# Shaping an antibody against the sigma-G inhibitor Gin

The target is Gin, the inhibitor of sigma-G from Bacillales. Its binding site mixes aromatic side chains, cysteine-bearing loops and an acidic stretch.

Target sequence: MTSIIDRMISINNYKNKVKWCVICDQGWVEILKEAKSNKLILCCSECESTWEHPNYVHNAEKASSTDELLVEPDDDEIKHWEKYIIER

Starting antibody Fv: VH: EVQLVESGGGLVQPGGSLRLSCAASGFTFSYYAMHWVRQAPGQGLEWVAYISPYTGSTSYADSVKGRFTISADTSKNTAYLQMNSLRAEDTAVYYCARLNSLTSSGRYRKRESYWGQGTLVTVSS VL: DIQMTQSPSSLSASVGDRVTITCRASQSSYSSFAWYQQKPGKAPKLLIYSASRLASGVPSRFSGSRSGTDFTLTISSLQPEDFATYYCQQWDYPLGVSTFGQGTKVEIK

Backbone model:
């Protein structure tokens, strides 16, 4: 029961959030993946500003953008960045 | 299912005050910015204000700045719009909304907007 | 101070027509731009976000595009359920404000 509810909550509640966005102040910066390259990327859920690494998400001047399709990574793909994820 | 329900509209005289409520359900309230958007009879949409639940930051349209205050009570899953010094031009249907937000964490991360039914505020003598 | 100029303010079209609606922002590009549809007595519905991406459940006959400060909504083959009023919206995230265009009413003819 708890794991099913937690999975449903995670789907609706921005799964891999790292920081509240410093650009728009309206969304969560999450770990996502470029569909073509499988490269991990940080992306705001609202304004879609991007960063190359979790260490840079505090810095608005390091923000960029992308036209690439972004998808949810699986847990194994983000394992080395788990320490950056804040409470789900 | 996501639901937003506005209440508190009514008839008020110029210079008066009114407090609107937006009761939210079906989602984790504190994770989403909440907005007020109004529409005068026969007119277009006008964005009014938002509140960022995580920072508590607020922003307002120039037309209401200094007169309106948006707030939220996360324990009640409710956003509020306190409207003071009301003017005839504030007459409108007031919507609360989750604008342009994720509907799921699926592969392509689709977006949707969720709006209440609206509550009518009429400011006239 | 950001202004949105939406055109036309209204148009008449037949089922099957290609319909184009434009918005022009008064300043350079903004970080987010959206299109909404509204039917009488109903709340608005998101159609397009980020200038060109379809919102959830929106038919593929709708598309959005951007050229500089000019934004376009296109309906490739108008359907009976598409008669409505359409609004563009921009967000200026650094200023924390948003502006809607004045709307375009699409009527059957």
């Amino acid at each position: 029961m708890t794991s099913i509810i937690d999975r449903m909550i995670s789907i609706n509640n921005y799964k891999n959030k790292v920081k509240w966005c410093v650009i728009c102040d309206q969304g969560w910066v999450e770990i996502l993946k470029e569909a073509k390259s499988n490269k991990l990327i940080l992306c705001c859920s609202e304004c879609e500003s991007t960063w190359e690494h979790p260490n840079y998400v505090h810095n608005a001047e390091k923000a960029s953008s992308t036209d690439e399709l972004l998808v949810e990574p699986d847990d194994d793909e983000i394992k080395h960045w788990e320490k950056y994820i804040i409470e789900r | 299912e996501v639901q937003l329900v506005e209440s508190g509209g009514g008839l008020v005289q110029p210079g008066g005050s009114l407090r609107l409520s937006c009761a939210a359900s079906g989602f984790t309230f504190s994770y989403y910015a909440m907005h007020w958007v109004r529409q005068a009879p026969g007119q277009g949409l006008e964005w009014v204000a938002y509140i960022s639940p995580y920072t508590g930051s607020t922003s307002y349209a120039d037309s209401v700045k200094g007169r309106f205050t948006i707030s939220a009570d996360t324990s009640k899953n409710t956003a509020y719009l306190q409207m003071n010094s009301l003017r005839a031009e504030d007459t409108a249907v007031y919507y609360c909304a989750r604008l342009n937000s994720l509907t799921s964490s699926g592969r392509y991360r689709k977006r949707e907007s969720y709006w209440g039914q609206g509550t009518l505020v009429t400011v006239s003598s | 101070d950001i202004q949105m100029t939406q055109s036309p303010s209204s148009l008449s079209a037949s089922v099957g027509d290609r319909v184009t609606i434009t918005c022009r922002a008064s300043q350079s590009s903004y970080s987010s731009f959206a299109w909404y549809q509204q039917k009488p007595g109903k709340a608005p519905k998101l159609l397009i976000y980020s200038a060109s991406r379809l919102a959830s459940g929106v038919p593929s006959r709708f598309s959005g595009s951007r050229s500089g400060t000019d934004f376009t909504l296109t309906i490739s083959s108008l359907q009976p359920e598409d008669f409505a009023t359409y609004y563009c919206q921009q967000w200026d995230y650094p200023l924390g404000v948003s502006t809607f265009g004045q709307g375009t009413k699409v009527e059957i003819k």

All structures and binding changes here are computed predictions, not laboratory observations. Numbering runs sequentially along each chain, without an antibody scheme. Antibody residues are labelled VH or VL, and unlabelled numbered residues belong to Gin.

Initially, CDR-H1 meets Tyr14 and Lys17, CDR-H2 covers Trp20 and Asp25, and CDR-H3 and CDR-L2 reach the glutamates. Each mutant is built from and compared with the incumbent, the best design so far.

## CDR-H3 and the Gln26 loop

The VH Tyr108 to Glu mutant's predicted grip is about as tight as before, so the incumbent stays. The CDR-H3 tyrosine rests against Leu69 and Val71, whereas glutamate finds no lasting partner. That hydrophobic contact seems to contribute little.

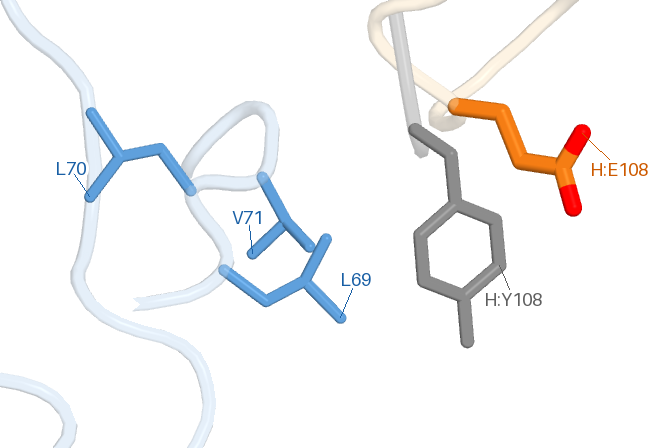
VH Tyr108 to Glu near Leu69 and Val71, with the old side chain gray, the new one orange and target residues blue. In every panel, a dashed line is a polar contact in that particular model; the description keeps to bonds found in a majority of the models.

The takeaway for VH Arg111 to Tyr is that modelled binding holds steady, and the mutation is not kept. Tyrosine retains a hydrogen bond to the Ser45 backbone but gives up salt bridges to Glu46 and Glu48. A new hydrogen bond from VH Ser104 to Glu72 may compensate.

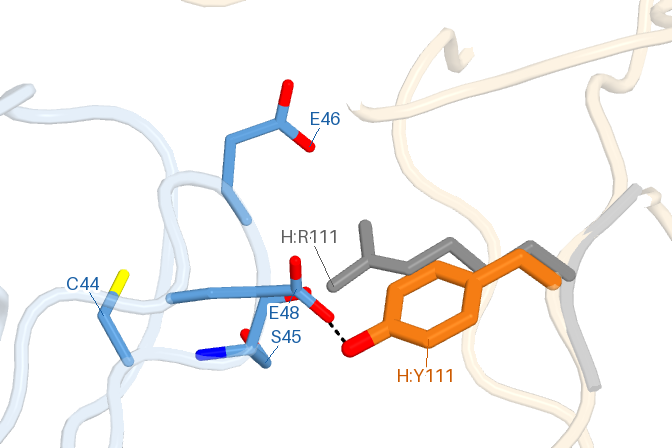
VH Arg111 to Tyr beside Ser45, Glu46 and Glu48.

In CDR-H2, VH Tyr50 to Asn keeps predicted binding level and is also set aside. The shorter asparagine hardly reaches Gln26, where the ring sat. CDR-H1 loses contacts with Asn13 while VL Tyr30 gains Ile23 and Ser49, possibly an even trade.

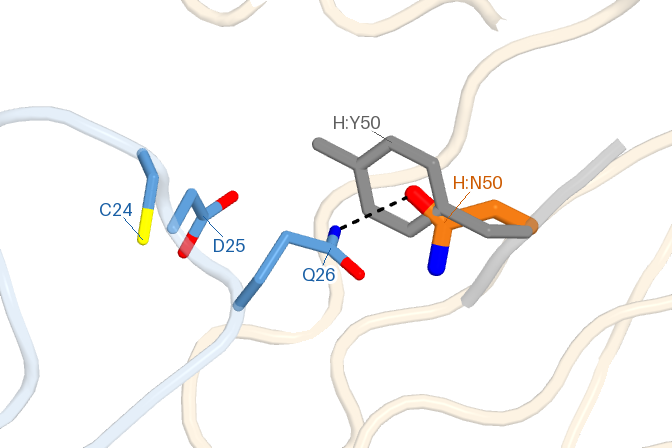
VH Tyr50 to Asn near Cys24, Asp25 and Gln26.

## The acidic stretch

Engineered into the incumbent together, VH Ser105 to Val and VL Ser50 to Ile tighten predicted binding, and both are carried forward. In CDR-L2, isoleucine lies against Glu48, replacing serine's hydrogen bond, and VL Arg53 gains a salt bridge to Asp67. VH position 105 only grazes Gin with either residue. That makes the light-chain change the likelier cause, though neither is tested alone.

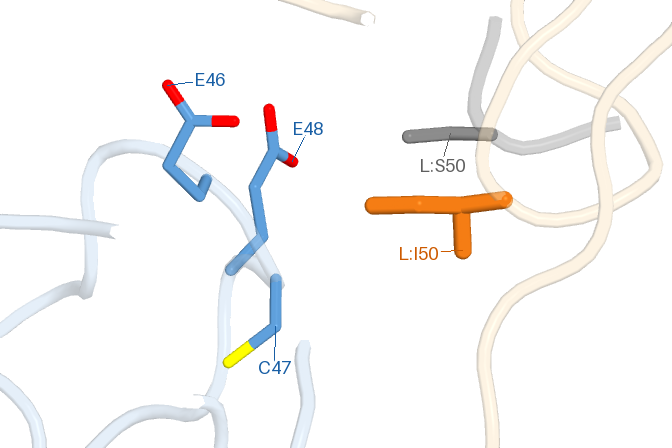
VL Ser50 to Ile beside Glu46, Cys47 and Glu48.

With VH Asn100 to Ser and VH Arg109 to Tyr, the antibody is expected to associate less readily, and the incumbent stands. Serine settles against Glu46, but tyrosine loses arginine's contact with Leu32. The antibody shifts, and VH Arg107 lets go of Glu72 and Asp74. In this setting, the losses apparently outweigh the gain.

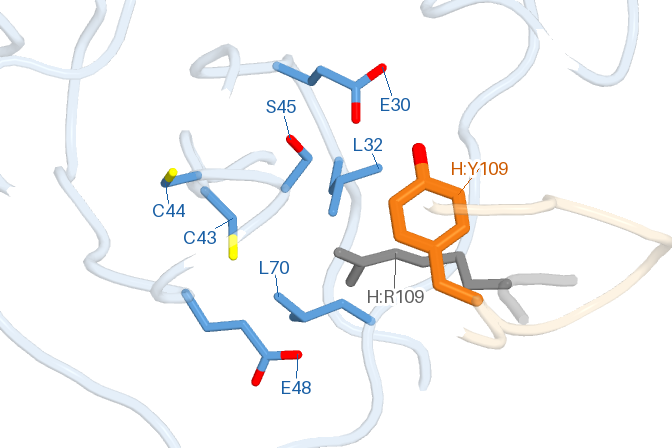
VH Arg109 to Tyr near Glu30, Leu32 and Ser45.

The computed grip of the VH Ser101 to Asn plus VH Arg109 to Lys mutant is looser, so both are dropped. Asparagine's backbone hydrogen-bonds to Glu46, which serine scarcely reached, and lysine trades Leu32 for salt bridges to Glu30 and Glu72. VH Thr55 does lose its bond to Asp25, but the contacts offer no clear explanation.

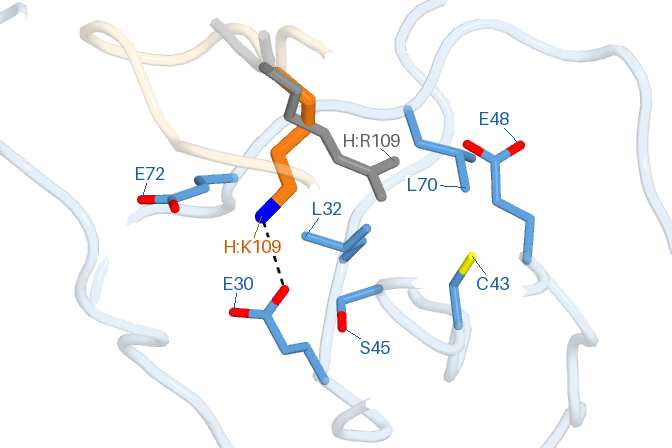
VH Arg109 to Lys near Glu30, Leu32 and Glu72.

## Around Trp20, Trp28 and Asp25

For VH Tyr54 to Lys, predicted binding deteriorates, and tyrosine stays. Both side chains lean on Trp20 and Trp28 from CDR-H2. A flexible, charged lysine probably covers these tryptophans less well than a flat ring.

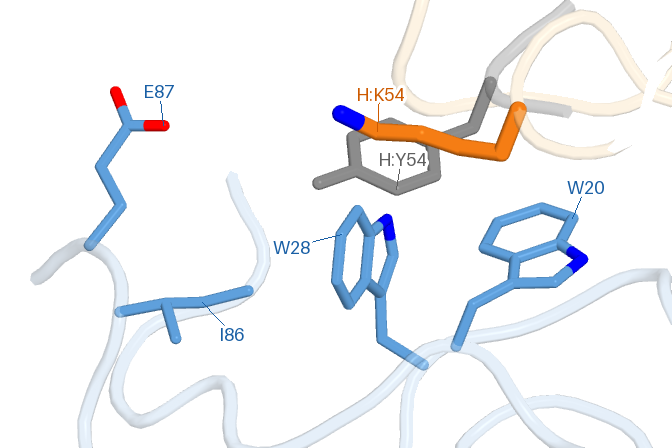
VH Tyr54 to Lys with Trp20, Trp28, Ile86 and Glu87.

Here VH Thr55 to Glu with VL Trp91 to Arg lowers predicted binding sharply, and the pair is discarded. In the incumbent, threonine touches Trp20 and hydrogen-bonds to Asp25, while the CDR-L3 tryptophan meets Gln26. The mutant cannot be placed reliably on Gin. Repulsion between glutamate and Asp25 is a plausible cause, as is losing the tryptophan ring.

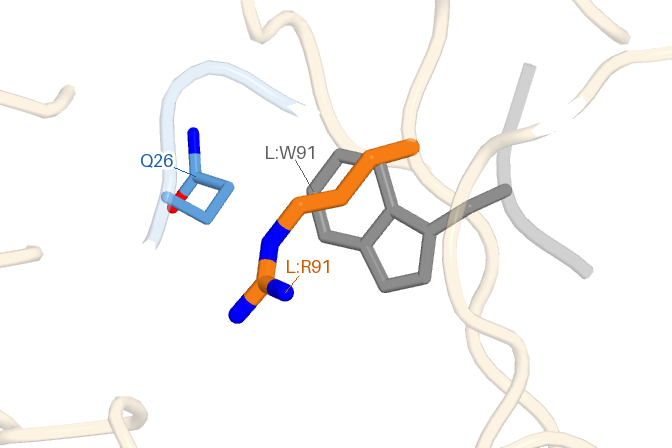
VL Trp91 to Arg beside Gln26.

Introduced together, VH Tyr31 to Thr, VH Tyr50 to Lys, VH Arg107 to Phe and VL Arg53 to Tyr loosen modelled binding, and none is kept. Threonine still meets Tyr14 and Lys17, and lysine adds a salt bridge to Asp25. However, the bridges from VH Arg107 to Asp74 and from VL Arg53 to Glu48 and Asp67 vanish, and the replacement rings find little to hold. Those lost charge pairs may be the main cost.

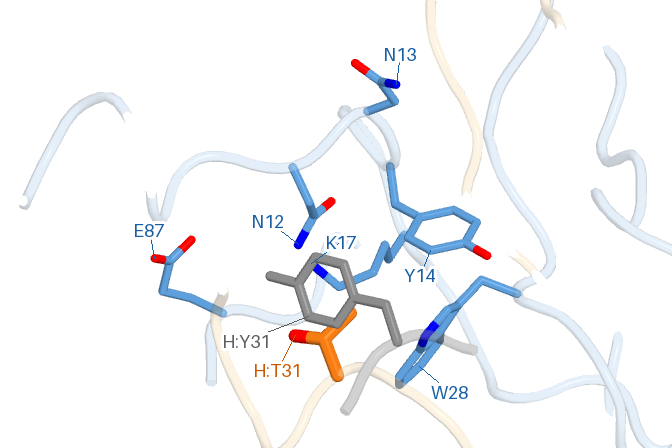
VH Tyr31 to Thr near Tyr14, Lys17 and Trp28.

## The Ser45 loop and the CDR-H2 face

The VH Leu102 to Ser mutant is predicted to associate more readily and becomes the incumbent. Serine preserves leucine's backbone hydrogen bond to Tyr14 and its contact with Ser45, then adds a hydrogen bond to the Ser45 backbone. A small hydroxyl-bearing side chain seems to suit this polar spot better than a hydrocarbon.

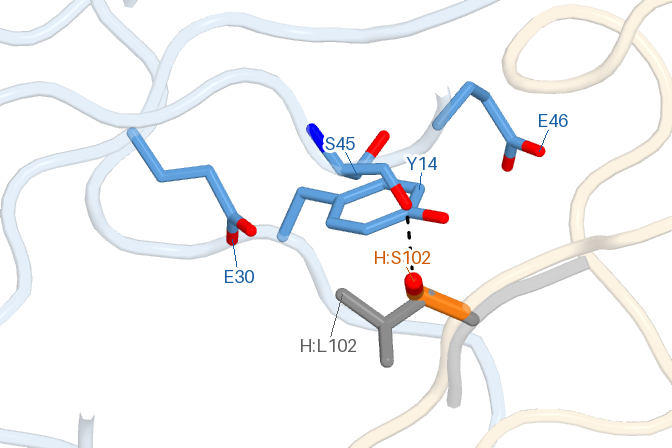
VH Leu102 to Ser near Tyr14, Ser45 and Glu46.

Combining VH Ser52 to Ala, VH Thr55 to Ile, VH Asn100 to Ser and VH Arg109 to Tyr gives a tighter predicted grip, and all four go forward. Alanine and isoleucine offer Trp20 a more hydrophobic surface, at the price of threonine's bond to Asp25. VH Ser100 meets Glu46, while VH Tyr109 leaves Glu30, Leu32 and Glu72 to brush Met8 and Ile9 as the antibody repositions.

The same CDR-H3 pair was unfavorable earlier. The CDR-H2 mutations, or the presence of VH Ser102, may therefore tip the balance.

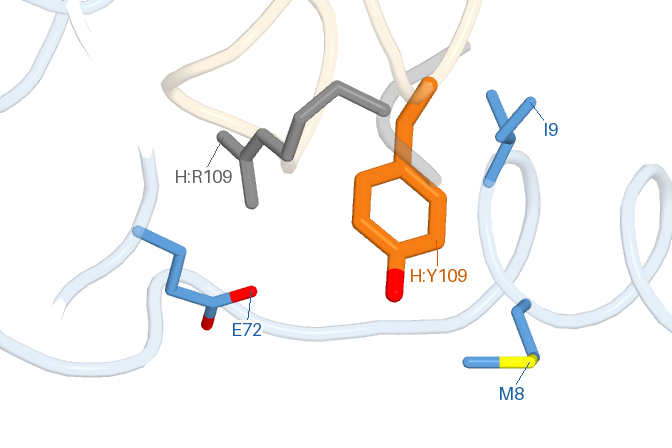
VH Arg109 to Tyr near Met8, Ile9 and Glu72, with the old binder laid onto the new pose.

The verdict on VH Arg111 to Gln is that computed binding deteriorates, so arginine remains. Glutamine hydrogen-bonds to Glu46 but loses the salt bridge and the bond to the Ser45 backbone. Charge alone may not explain this, since uncharged tyrosine, which kept the Ser45 bond, was tolerated in the starting design.

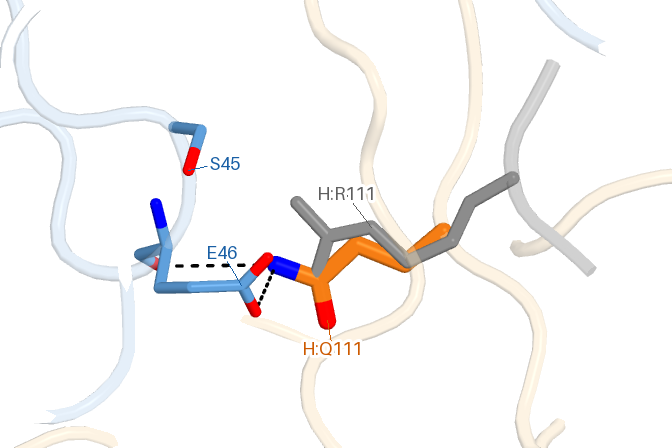
VH Arg111 to Gln beside Ser45 and Glu46.

Here VH Tyr50 to Phe with VH Ser104 to Tyr lowers predicted binding, and neither is adopted. Phenylalanine stays against Asp25 but cannot hydrogen-bond to it. The new tyrosine repeats serine's contacts with Glu30 and Leu32, while VH Ser101 loses its backbone bond to Tyr14. Either the missing hydroxyl or the added bulk could be responsible.

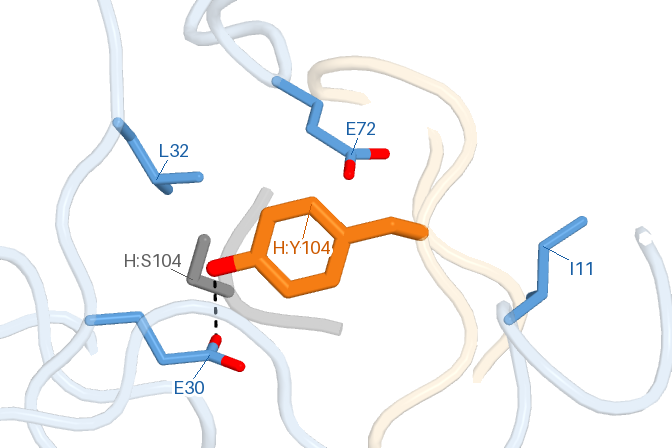
VH Ser104 to Tyr near Glu30 and Leu32, with the old binder laid onto the new pose.

## The cysteine patch and the base of CDR-H3

Built into the incumbent, VL Tyr93 to Ile loosens modelled binding and is rejected. The CDR-L3 tyrosine spans Cys24 and Cys47, whereas isoleucine meets Ile23 and Cys24. The longer ring appears better suited to bridging the two cysteine loops.

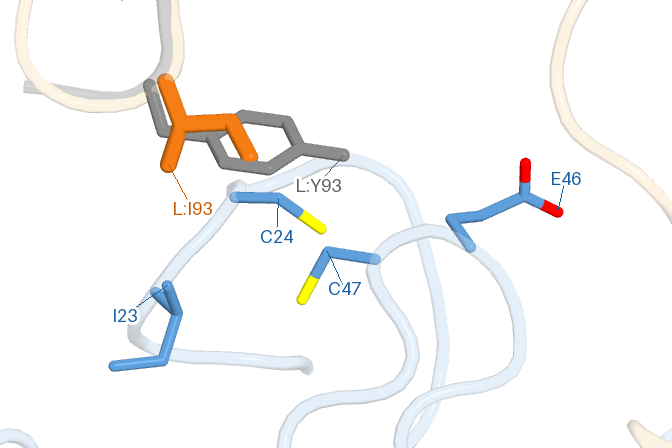
VL Tyr93 to Ile near Ile23, Cys24 and Cys47.

The VH Leu99 to Val mutant is expected to associate more readily and takes over as incumbent. Both residues only skim Glu46, so the effect is probably indirect, with the smaller, branched valine reseating CDR-H3. As the antibody shifts, VH Tyr109 hydrogen-bonds to Glu30, VH Ser101 bonds to the Ser45 backbone and VH Tyr54 meets Glu87, although VH Ser100 leaves Glu46.

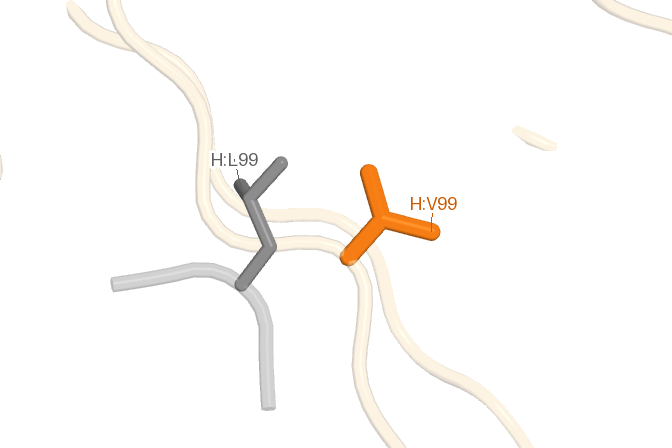
VH Leu99 to Val, with no target residue close enough to be drawn.

## Asp25, Lys17 and Glu30

The VH Ser57 to Tyr mutant's predicted grip is far looser, and serine is retained. Serine hydrogen-bonds to Asp25 from CDR-H2, while the mutant yields no trustworthy bound arrangement. There may simply be no room for a ring.

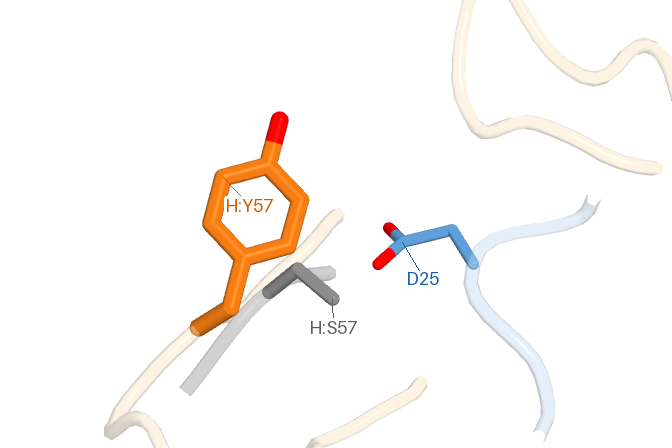
VH Ser57 to Tyr beside Asp25.

For VH Tyr31 to Pro with VH Tyr54 to Arg, modelled binding deteriorates steeply, and both tyrosines stay. Proline keeps Tyr14 and the backbone bond to Trp28 but loses Ser10, Lys17 and Glu87. Arginine forms a salt bridge to Glu87, yet loses Ile86 and brings its positive charge close to Lys17. The antibody also moves. Reduced aromatic coverage and charge repulsion may both contribute.

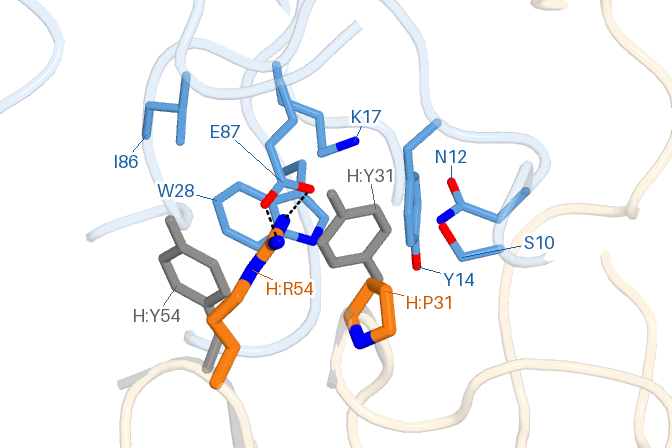
VH Tyr31 to Pro and VH Tyr54 to Arg near Tyr14, Lys17, Trp28 and Glu87.

Here VH Tyr109 to Phe lowers predicted binding and is not kept. The ring still lies against Leu32 and Ser45, but the hydrogen bond to Glu30 disappears. Since only a hydroxyl is removed, that bond very likely matters in this arrangement.

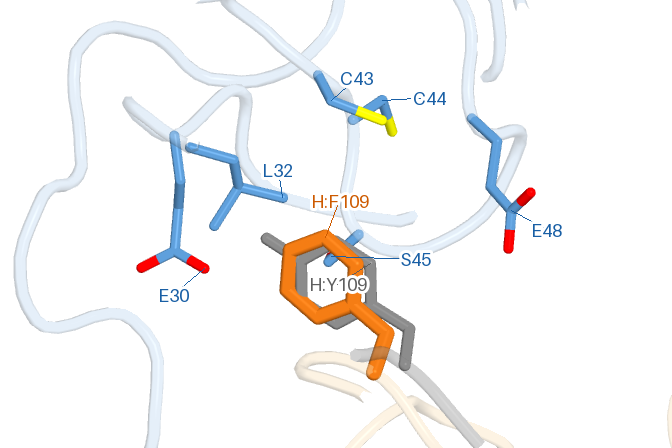
VH Tyr109 to Phe near Glu30, Leu32 and Ser45.

## The whole interface

The best design is the incumbent established by VH Leu99 to Val, and it is predicted to bind far better than the start, with a confidently modelled interface. Its new residues are VH Ala52, VH Ile55, VH Val99, VH Ser100, VH Ser102, VH Val105, VH Tyr109 and VL Ile50.

Final sequence: VH: EVQLVESGGGLVQPGGSLRLSCAASGFTFSYYAMHWVRQAPGQGLEWVAYIAPYIGSTSYADSVKGRFTISADTSKNTAYLQMNSLRAEDTAVYYCARVSSSTSVGRYYKRESYWGQGTLVTVSS VL: DIQMTQSPSSLSASVGDRVTITCRASQSSYSSFAWYQQKPGKAPKLLIYIASRLASGVPSRFSGSRSGTDFTLTISSLQPEDFATYYCQQWDYPLGVSTFGQGTKVEIK

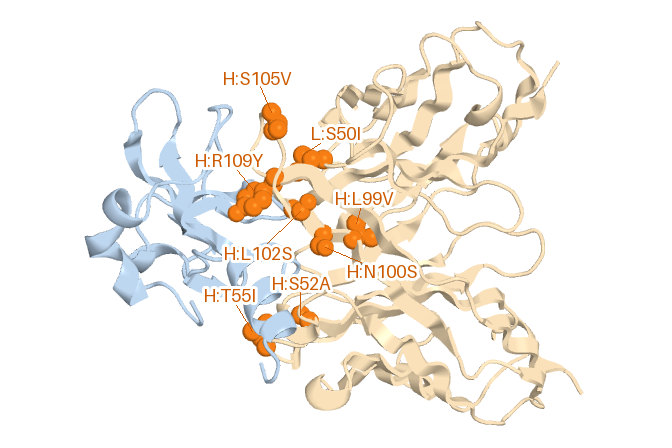
The final complex, with Gin pale blue, the antibody pale orange and side chains that differ from the start as orange spheres.

The predictions favor tyrosines at the main contacts: VH Tyr54 on Trp28, VL Tyr93 across the cysteines, VH Tyr109 with its hydroxyl on Glu30, and probably VH Tyr31 over Tyr14 and Lys17. They favor small side chains at VH Ser57, VH Val99 and VH Ser102, and arginine at VH position 111 facing Glu46. Evidence from combined mutations also supports VL Ile50 and VL Arg53 at Glu48, VH Arg107 near the acidic residues, and hydrophobic VH Ala52 and VH Ile55 against Trp20.

They disfavor bulk at VH position 57, positive charge at VH position 54 and possibly an acid beside Asp25. Extra salt bridges alone do not ensure better predicted binding, even on this acidic surface.